# Antibody edits at an isochorismatase interface

The target is a bacterial isochorismatase: MERTRLTPDRIRADVAEVLGVAPGDVADDVPVIDQGMDSIRLMTLVERWRAEGADIDLMDLAEQPTVARWLTLLAR

The starting antibody Fv, numbered sequentially along each chain: VH: QVQLVQSGAEVKKPGSSVKVSCEASGVTLINADFSWVRQAPGQGLEWMGGIIPVFGRTNYAQKFQGRVTITADGLTSTVYMELSRLRSEDTAVYFCARQGSYDNPPSYYLDIWGQGTMVTVSA VL: DIQMTQSPSSLSASVGDRVTITCRASQSVRNFLNWYQQKPGKAPSLLIFSASSLHSGVPSRFSGSGSGTDFTLTISSLQPEDFATYYCQQGSGNISTFGQGTKVEIK

Predicted starting complex, target first:
């Protein structure tokens, strides 16, 4: 399944939103847990991105715990 | 609905350890975060620490760092808090609580609480 | 850890009174400030989250305001069931802290 609707800018904006920071404050190469991510915020992203057609689940994101890795995962 | 049921009251001697359990129903542990909060008799609430099971991450208040250990067992849907080197000042009711997020933006609030476990430390 | 200071530590009030409780954080917690009510022998219950949002089922006489370091809980017309202890709690970041509590007593 194609995931073209989730651009890098959109993914960073969504991450920034659940963390309560500006998009420019999201560090792509820092583990998201060290930026304030938790189970509830992660599930919010999973549900949002699944509603937009992403074929991912909670563990797909948790096992690759940086935005840089998520950008690669969600491009497929 | 999510429900948290804690283990029963404990009487402990100074210098020992206590391990309190908190069994969660209606939630998969990896999908939820938990905190432990204590309250000494006649005193206020004191946040001890929390666990984020999906990331295997625990965080502890500075006061308890080195004495408290929080763990989770996904097979039994149970969160544990162990406090070591007990003193009389550790006499308190210990609560487990789930972090809630019903709205956006998310915030760290505690929406579901266990019934509390009295731990008495006396010689 | 971020310190939370509540004021006053206790107060006496009558049914119908307007009650105001304040909470100050040692550094900014933005709007990640929650309020809880606790009655004797019970676990706390959530009243206000994110500084000003009422939790489901909480009466509209309760309101929260503030951001950054200074926050206020207001009870517009105190009812008999509101005699309790109230706590603020900051939830910014991975370490949480409670204020020391404010006991609201019948005069």

All structures and outcomes here are computed, and the verdicts on binding reflect predicted interface quality, untested by experiment.

## The VH loops around target D38 and S39

What does VH I52->Y/V54->F do in CDR-H2?

Prediction: It is expected to reduce affinity, so the starting design remains the parent sequence. There, VH I52 rests against target I33 and D38, and VH V54 against target S39, L42 and L58. The candidate has no reliable pose. Crowding by an added ring is plausible, but neither edit can be singled out.

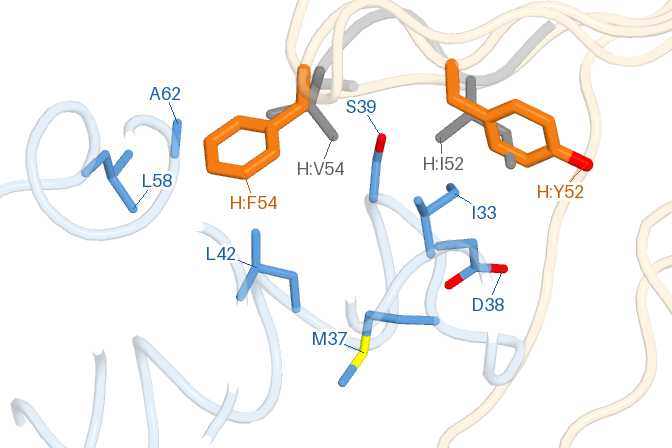
VH I52->Y/V54->F near target I33, D38, L42 and L58, with old side chains gray, new ones orange and target residues blue. The close-ups each come from a single predicted structure, whose polar contacts are dashed; some don't hold up in repeat predictions, and the text doesn't count them.

How does VH A32->T/G100->V fare?

Prediction: Lower affinity is expected, and the parent sequence stays. VH A32 in CDR-H1 only grazes target S39, as VH G100 in CDR-H3 does target I40. The candidate cannot be placed with confidence, perhaps because one of these sites lacks room for a branched side chain.

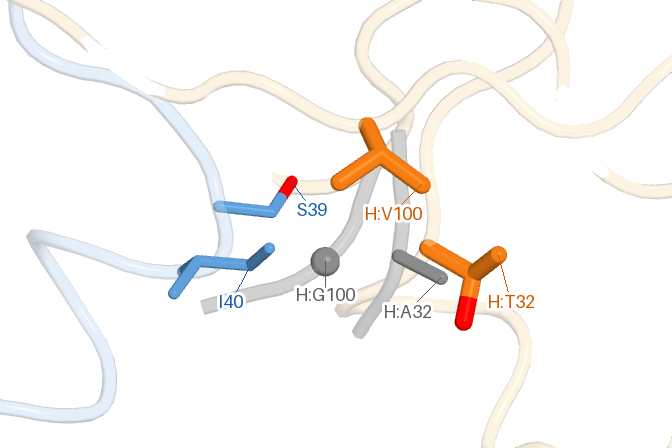
VH A32->T/G100->V beside target S39 and I40.

What follows from VH D33->A/N104->S?

Prediction: The pair is expected to reduce affinity sharply and is dropped. Although VH D33 lies near the like charge of target D38, it hydrogen-bonds to both the backbone and side chain of target S39. VH N104 bonds to target E17. Alanine's side chain cannot hydrogen-bond and serine has less reach, which may explain why no dependable pose emerges.

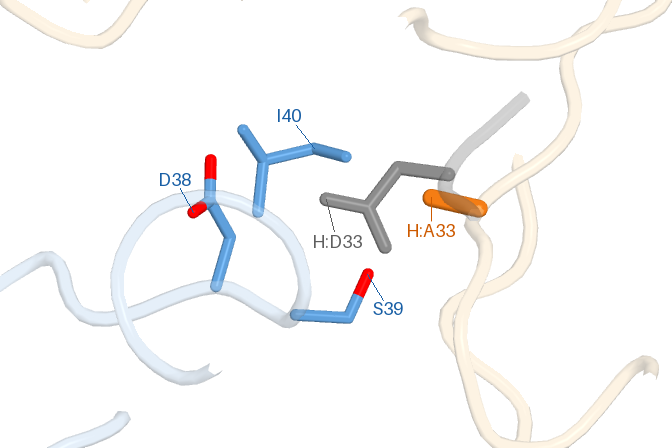
VH D33->A with target D38, S39 and I40.

What about VH V54->S/Y108->L?

Prediction: This candidate is expected to reduce affinity and is set aside. In CDR-H3, VH Y108 lies against target D38 and R41, hydrogen-bonding to both and to the target G36 backbone. Leucine lacks its ring and hydroxyl, while serine at VH 54 offers target L42 and L58 less nonpolar surface. Either loss could underlie the uncertain pose.

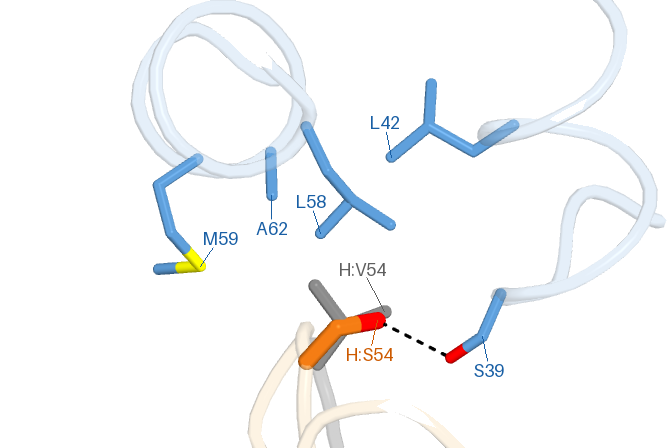
VH V54->S among target S39, L42 and L58.

How does CDR-H1 respond to VH A32->N/D33->R?

Prediction: A large drop in affinity is expected, so neither edit is kept. Arginine might seem a natural partner for target D38, but it replaces the short aspartate that accepts hydrogen bonds from target S39. That fit may matter more than charge, though the candidate has no trustworthy pose and VH 32 also grows.

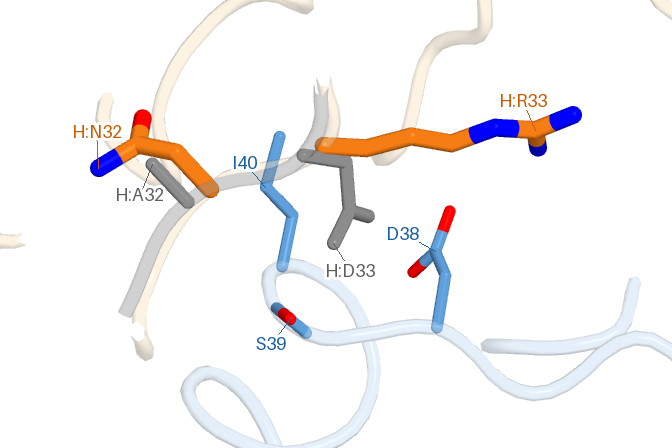
VH A32->N/D33->R laid onto the parent sequence's pose, near target D38, S39 and I40.

## The flanks near target M43 and V18

What is the effect of VH I30->S/N31->K?

Prediction: Affinity is expected to stay about the same, and the parent sequence is retained. VH I30 leans on target M59, whereas serine only skims target S39 and L58. Lysine at VH 31 makes glancing contact, as asparagine does, and the bond from VH N104 to target E17 disappears. The contacts do not explain why these losses cost so little.

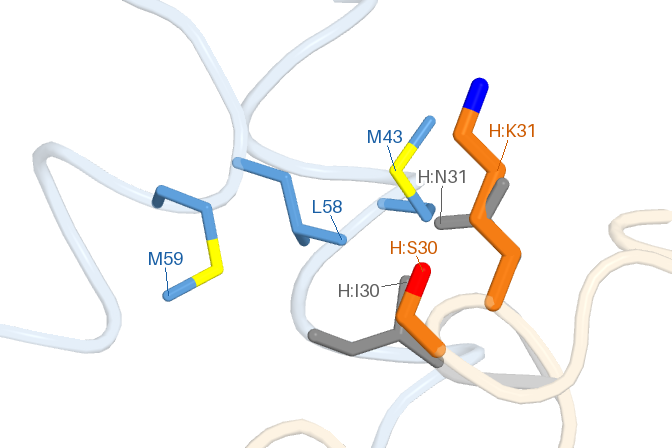
VH I30->S/N31->K near target M43, L58 and M59.

What happens with VH V54->P/P106->V?

Prediction: These edits are expected to reduce affinity greatly and are discarded. VH P106 sits against target V18 and R41, and its backbone bonds to that arginine. Removing proline loosens CDR-H3, while adding one constrains CDR-H2 where it meets target L42 and L58. Altered loop shapes could explain the lack of a reliable pose.

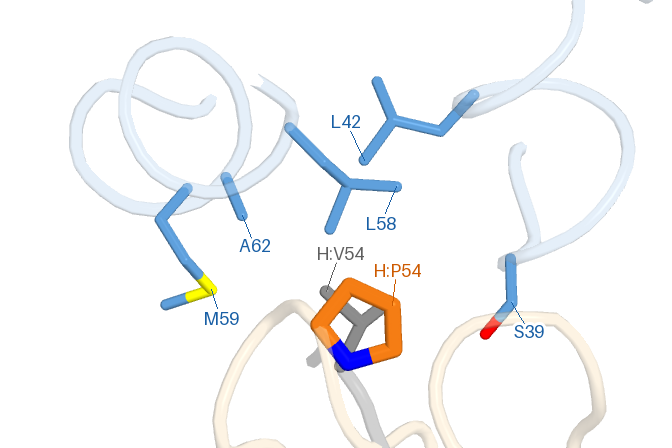
VH V54->P facing target S39, L42 and L58.

Where does VH N31->K/D103->V lead?

Prediction: It is expected to enhance affinity and becomes the parent sequence. VH K31 now packs against target M43, which asparagine only brushes. VH 103 has no steady contact before or after, while VH N104 loses its bond to target E17 and VH P106 its packing on target R41. Lysine's long hydrocarbon stem suits methionine, and shedding negative charge may suit this acidic target, but the contributions cannot be separated.

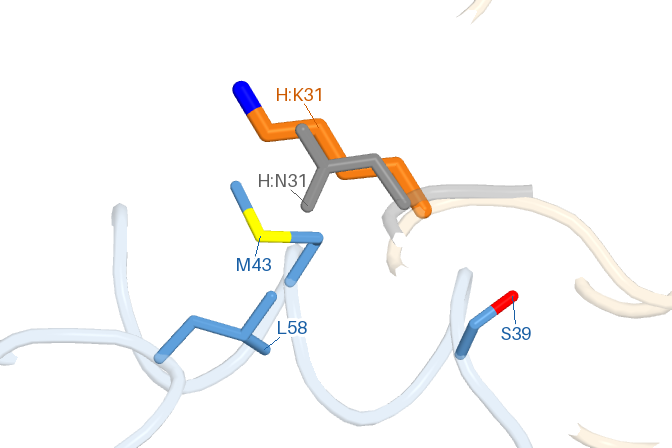
VH N31->K beside target S39, M43 and L58.

## The target surface from I33 to R41

What comes of VH I52->V with VL G93->F?

Prediction: Enhanced affinity is expected, and both edits carry forward. In CDR-L3, VL F93 covers target I33, D34 and G36, where glycine makes no lasting contact. VH V52 still touches target I33, but neither it nor VH F55 now packs against target D38. VH S101 and the VH Y102 backbone gain hydrogen bonds to target R41, and VH V103 meets target V18. The added aromatic surface is a plausible cause, though it is not tested alone.

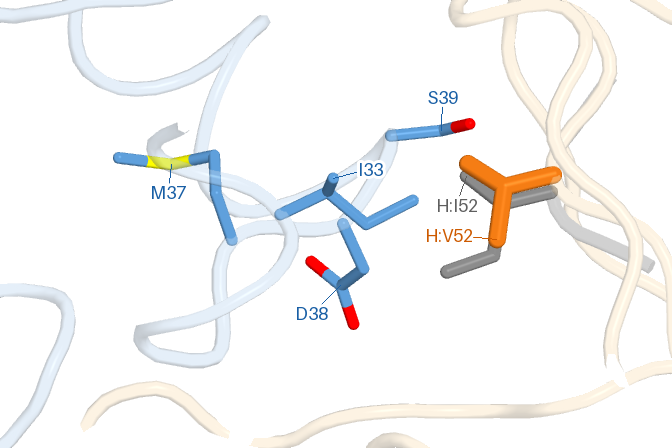
VH I52->V with target I33, M37 and D38.

How does CDR-H3 take VH Y102->V/N104->G?

Prediction: Expected affinity is essentially unchanged, so the parent sequence stands. VH 102 bonds to target R41 through its backbone, which valine preserves. Flexible VH G104 adds backbone bonds to target V18 and R41, and the following prolines gain contacts. Losses may offset this: VH Y108 gives up its bond to target G36 and its packing on R41, and VL F93 leaves target I33.

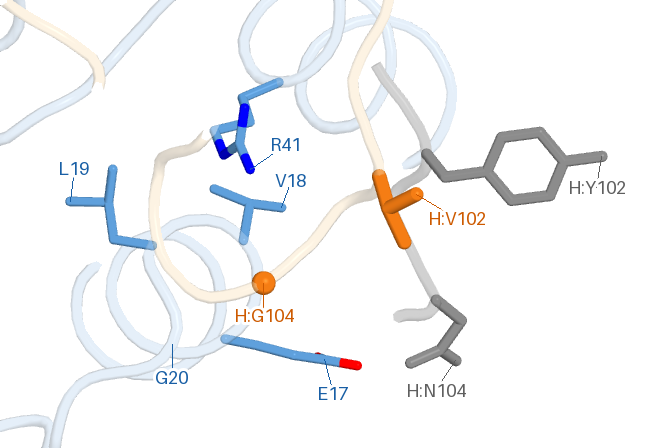
VH Y102->V/N104->G near target V18, G20 and R41, with the old binder laid onto the new pose.

What does VH R57->N/S107->V change?

Prediction: The candidate is expected to reduce affinity and is not kept. Asparagine at VH 57 in CDR-H2 still touches target I33 but loses arginine's salt bridge to target D34, a likely cost. VH 107 only brushes target R41 either way, and a backbone bond to that arginine passes from VH Y102 to VH P106.

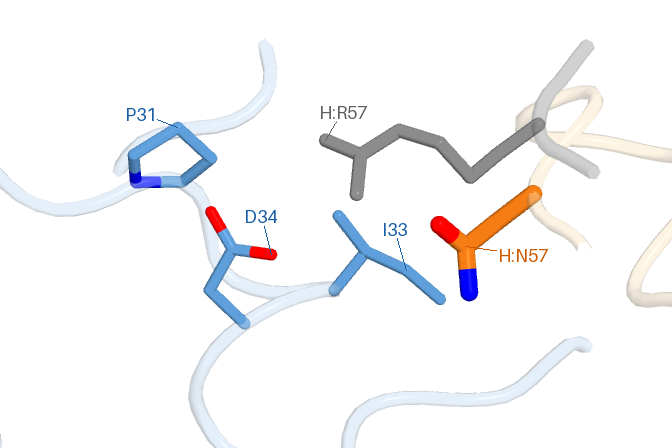
VH R57->N next to target P31, I33 and D34.

And VH Q99->R/S107->W?

Prediction: Affinity is expected to fall, leaving the parent sequence in place. VH R99 turns a faint contact with target D38 into a salt bridge, but it also approaches the positive target R41, which VH W107 hardly touches. VH S101 loses its bonds to both target residues, and VH Y102 its backbone bond to target R41. Repulsion and the broken network probably outweigh the new bridge.

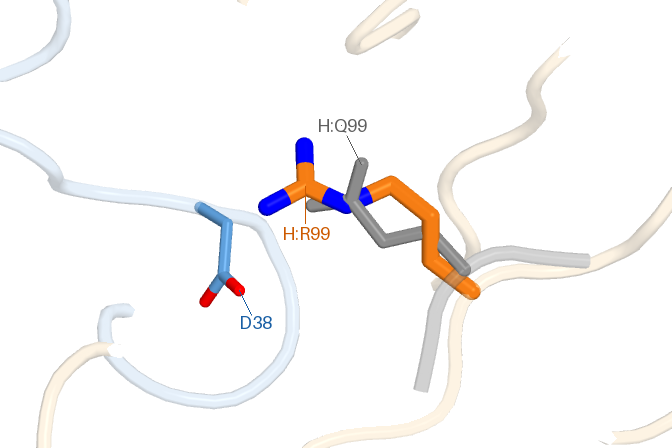
VH Q99->R beside target D38.

What results from VH V52->Y/P106->Q?

Prediction: Together they are expected to enhance affinity, giving a new parent sequence. VH Y52 reaches target D38 as well as I33. VH Q106 trades proline's packing on target L19 for a hydrogen bond to its backbone. VL F93 leaves target D34 and gains M37 and D38. Either edit may contribute, and tyrosine's fit here suggests that the first candidate suffers from VH F54 or from its different surroundings.

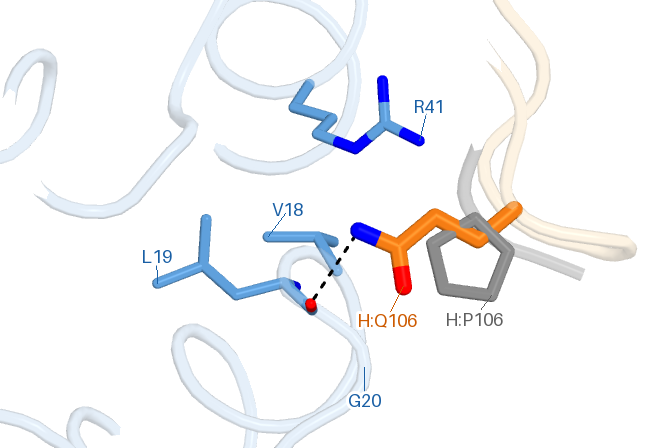
VH P106->Q near target V18, L19, G20 and R41.

## The VH and VL aromatics and their surroundings

How does VH D33->Q with VL F93->Q compare?

Prediction: It is expected to reduce affinity steeply and is dropped. Glutamine is longer than the aspartate that bonds to target S39, and more polar than the ring covering target I33, G36, M37 and D38. No convincing pose results, and either mismatch could be responsible.

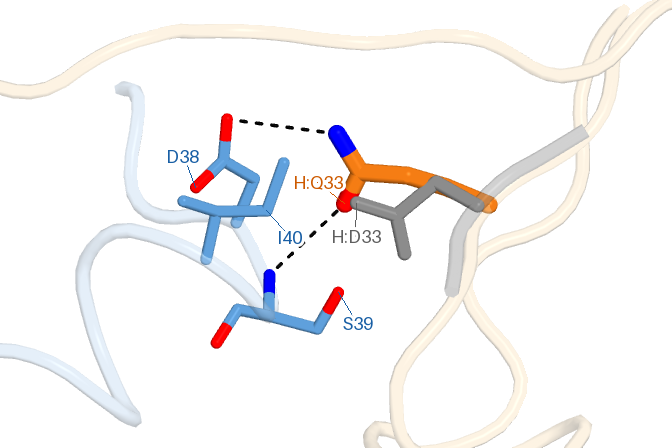
VH D33->Q with target D38, S39 and I40.

What does VH I30->Y/Y52->I bring?

Prediction: Much lower affinity is expected, so the parent sequence holds. VH I30 nestles against target L58 and M59, but tyrosine only grazes target S39 and L58. VH I52 keeps contact with target I33 and D38. Bonds from VH K31 to target S39 and VH Q106 to target L19 vanish, as does VL F93's contact with target M37. A poorly fitting ring at VH 30 may shift the interface, though the other edit could share the blame.

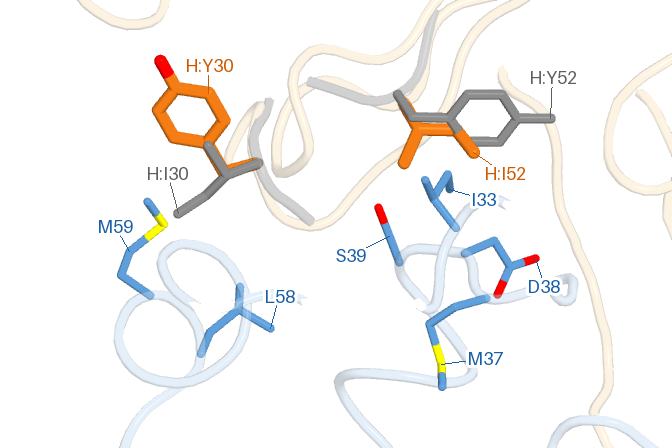
VH I30->Y/Y52->I among target I33, D38, L58 and M59.

What about VH Q106->T with VL S92->L?

Prediction: This pairing is expected to reduce affinity and goes no further. Threonine seems too short to reproduce glutamine's bond to the target L19 backbone, and merely skims that region. VL 92 makes no steady contact in either form. VL R30 gains a bond to the target G20 backbone, but VL F93 loses its packing against target I33, M37 and D38.

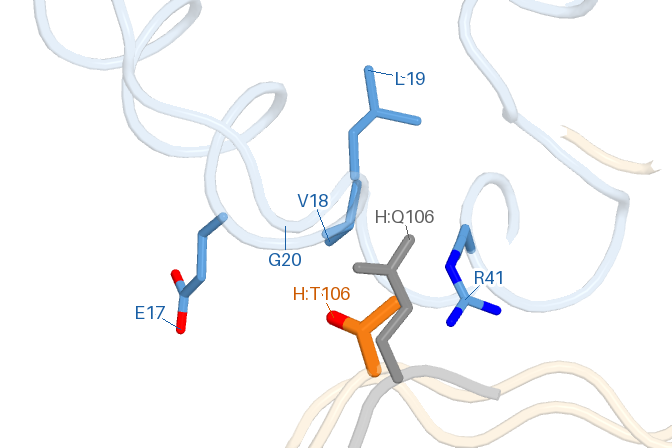
VH Q106->T near target E17, V18, L19 and G20.

How does VH F55->M/S107->T turn out?

Prediction: A large reduction in affinity is expected, and the edits are set aside. VH F55 in CDR-H2 contacts target V32, I33, M37, D38, L42, A62 and P65, whereas VH S107 scarcely meets target R41. The candidate cannot be placed reliably, possibly because flexible methionine fills this mostly hydrophobic patch less well than a flat ring.

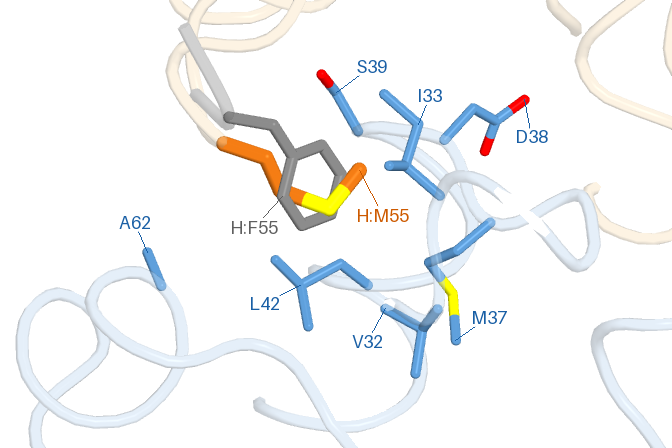
VH F55->M among target V32, I33, M37, L42 and A62.

What follows from VH Y108->W with VL F93->M?

Prediction: The edits are expected to reduce affinity and are not adopted. Tryptophan lacks tyrosine's hydroxyl, loses the bonds to target G36 and R41, and only brushes target D38 and R41. VL M93 keeps none of phenylalanine's steady contacts. VH Q106 gains contacts with target E17 and G20, apparently too little when VH S101 and Y102 also release target R41 and VH I30 leaves target L58.

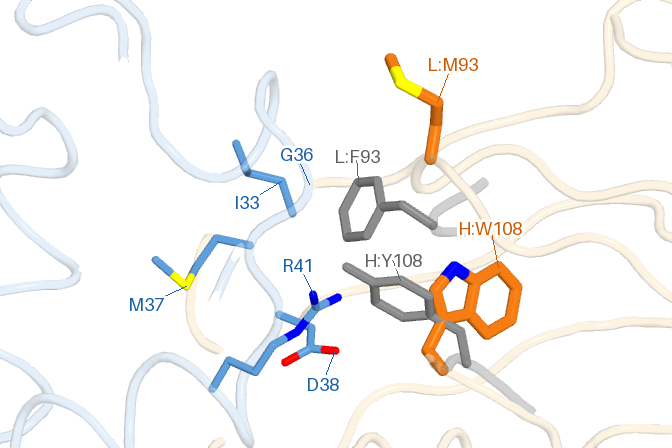
VH Y108->W and VL F93->M around target I33, G36, D38 and R41.

## The whole interface

The best design carries VH N31->K/I52->Y/D103->V/P106->Q and VL G93->F. Its interface is confidently modelled, and its edits are expected to enhance affinity greatly over the start.

Its sequence: VH: QVQLVQSGAEVKKPGSSVKVSCEASGVTLIKADFSWVRQAPGQGLEWMGGIYPVFGRTNYAQKFQGRVTITADGLTSTVYMELSRLRSEDTAVYFCARQGSYVNPQSYYLDIWGQGTMVTVSA VL: DIQMTQSPSSLSASVGDRVTITCRASQSVRNFLNWYQQKPGKAPSLLIFSASSLHSGVPSRFSGSGSGTDFTLTISSLQPEDFATYYCQQGSFNISTFGQGTKVEIK

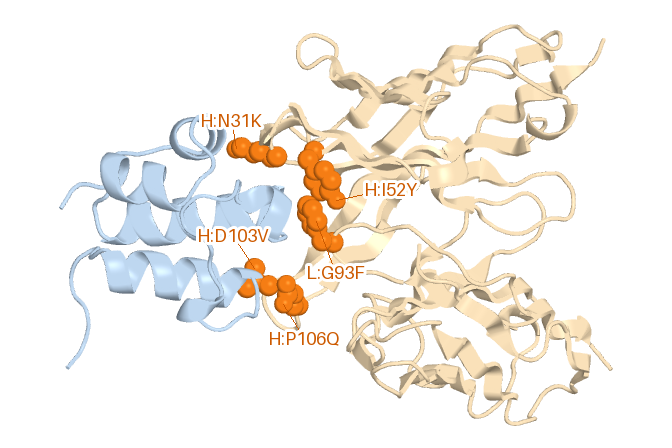
The final complex, with the target pale blue, the binder pale orange and side chains that differ from the start as orange spheres.

Because every candidate pairs two edits, preferences at single positions are inferences. The predictions favor aromatic rings at VH 52, VH 55 and VL 93 over the target surface around I33, M37 and D38. Beside them, they favor compact valine at VH 54 against target L42 and L58. At the edges, the preferred packing is aliphatic: VH I30 on target L58 and M59, VH K31 on target M43, and VH V103 on target V18.

The favored polar contacts appear to depend on reach and geometry. They are aspartate at VH 33 for target S39, arginine at VH 57 for target D34, and glutamine at VH 106 for the target L19 backbone. VH S101, VH Y108 and the VH 102 backbone form a hydrogen-bond network around target D38 and R41.

The predictions argue against replacing VH D33, V54, F55 or Y108, or VL F93, and against a bulky ring at VH 30. They also disfavor arginine at VH 33 or 99 as a partner for target D38, where it risks hydrogen bonds already in place.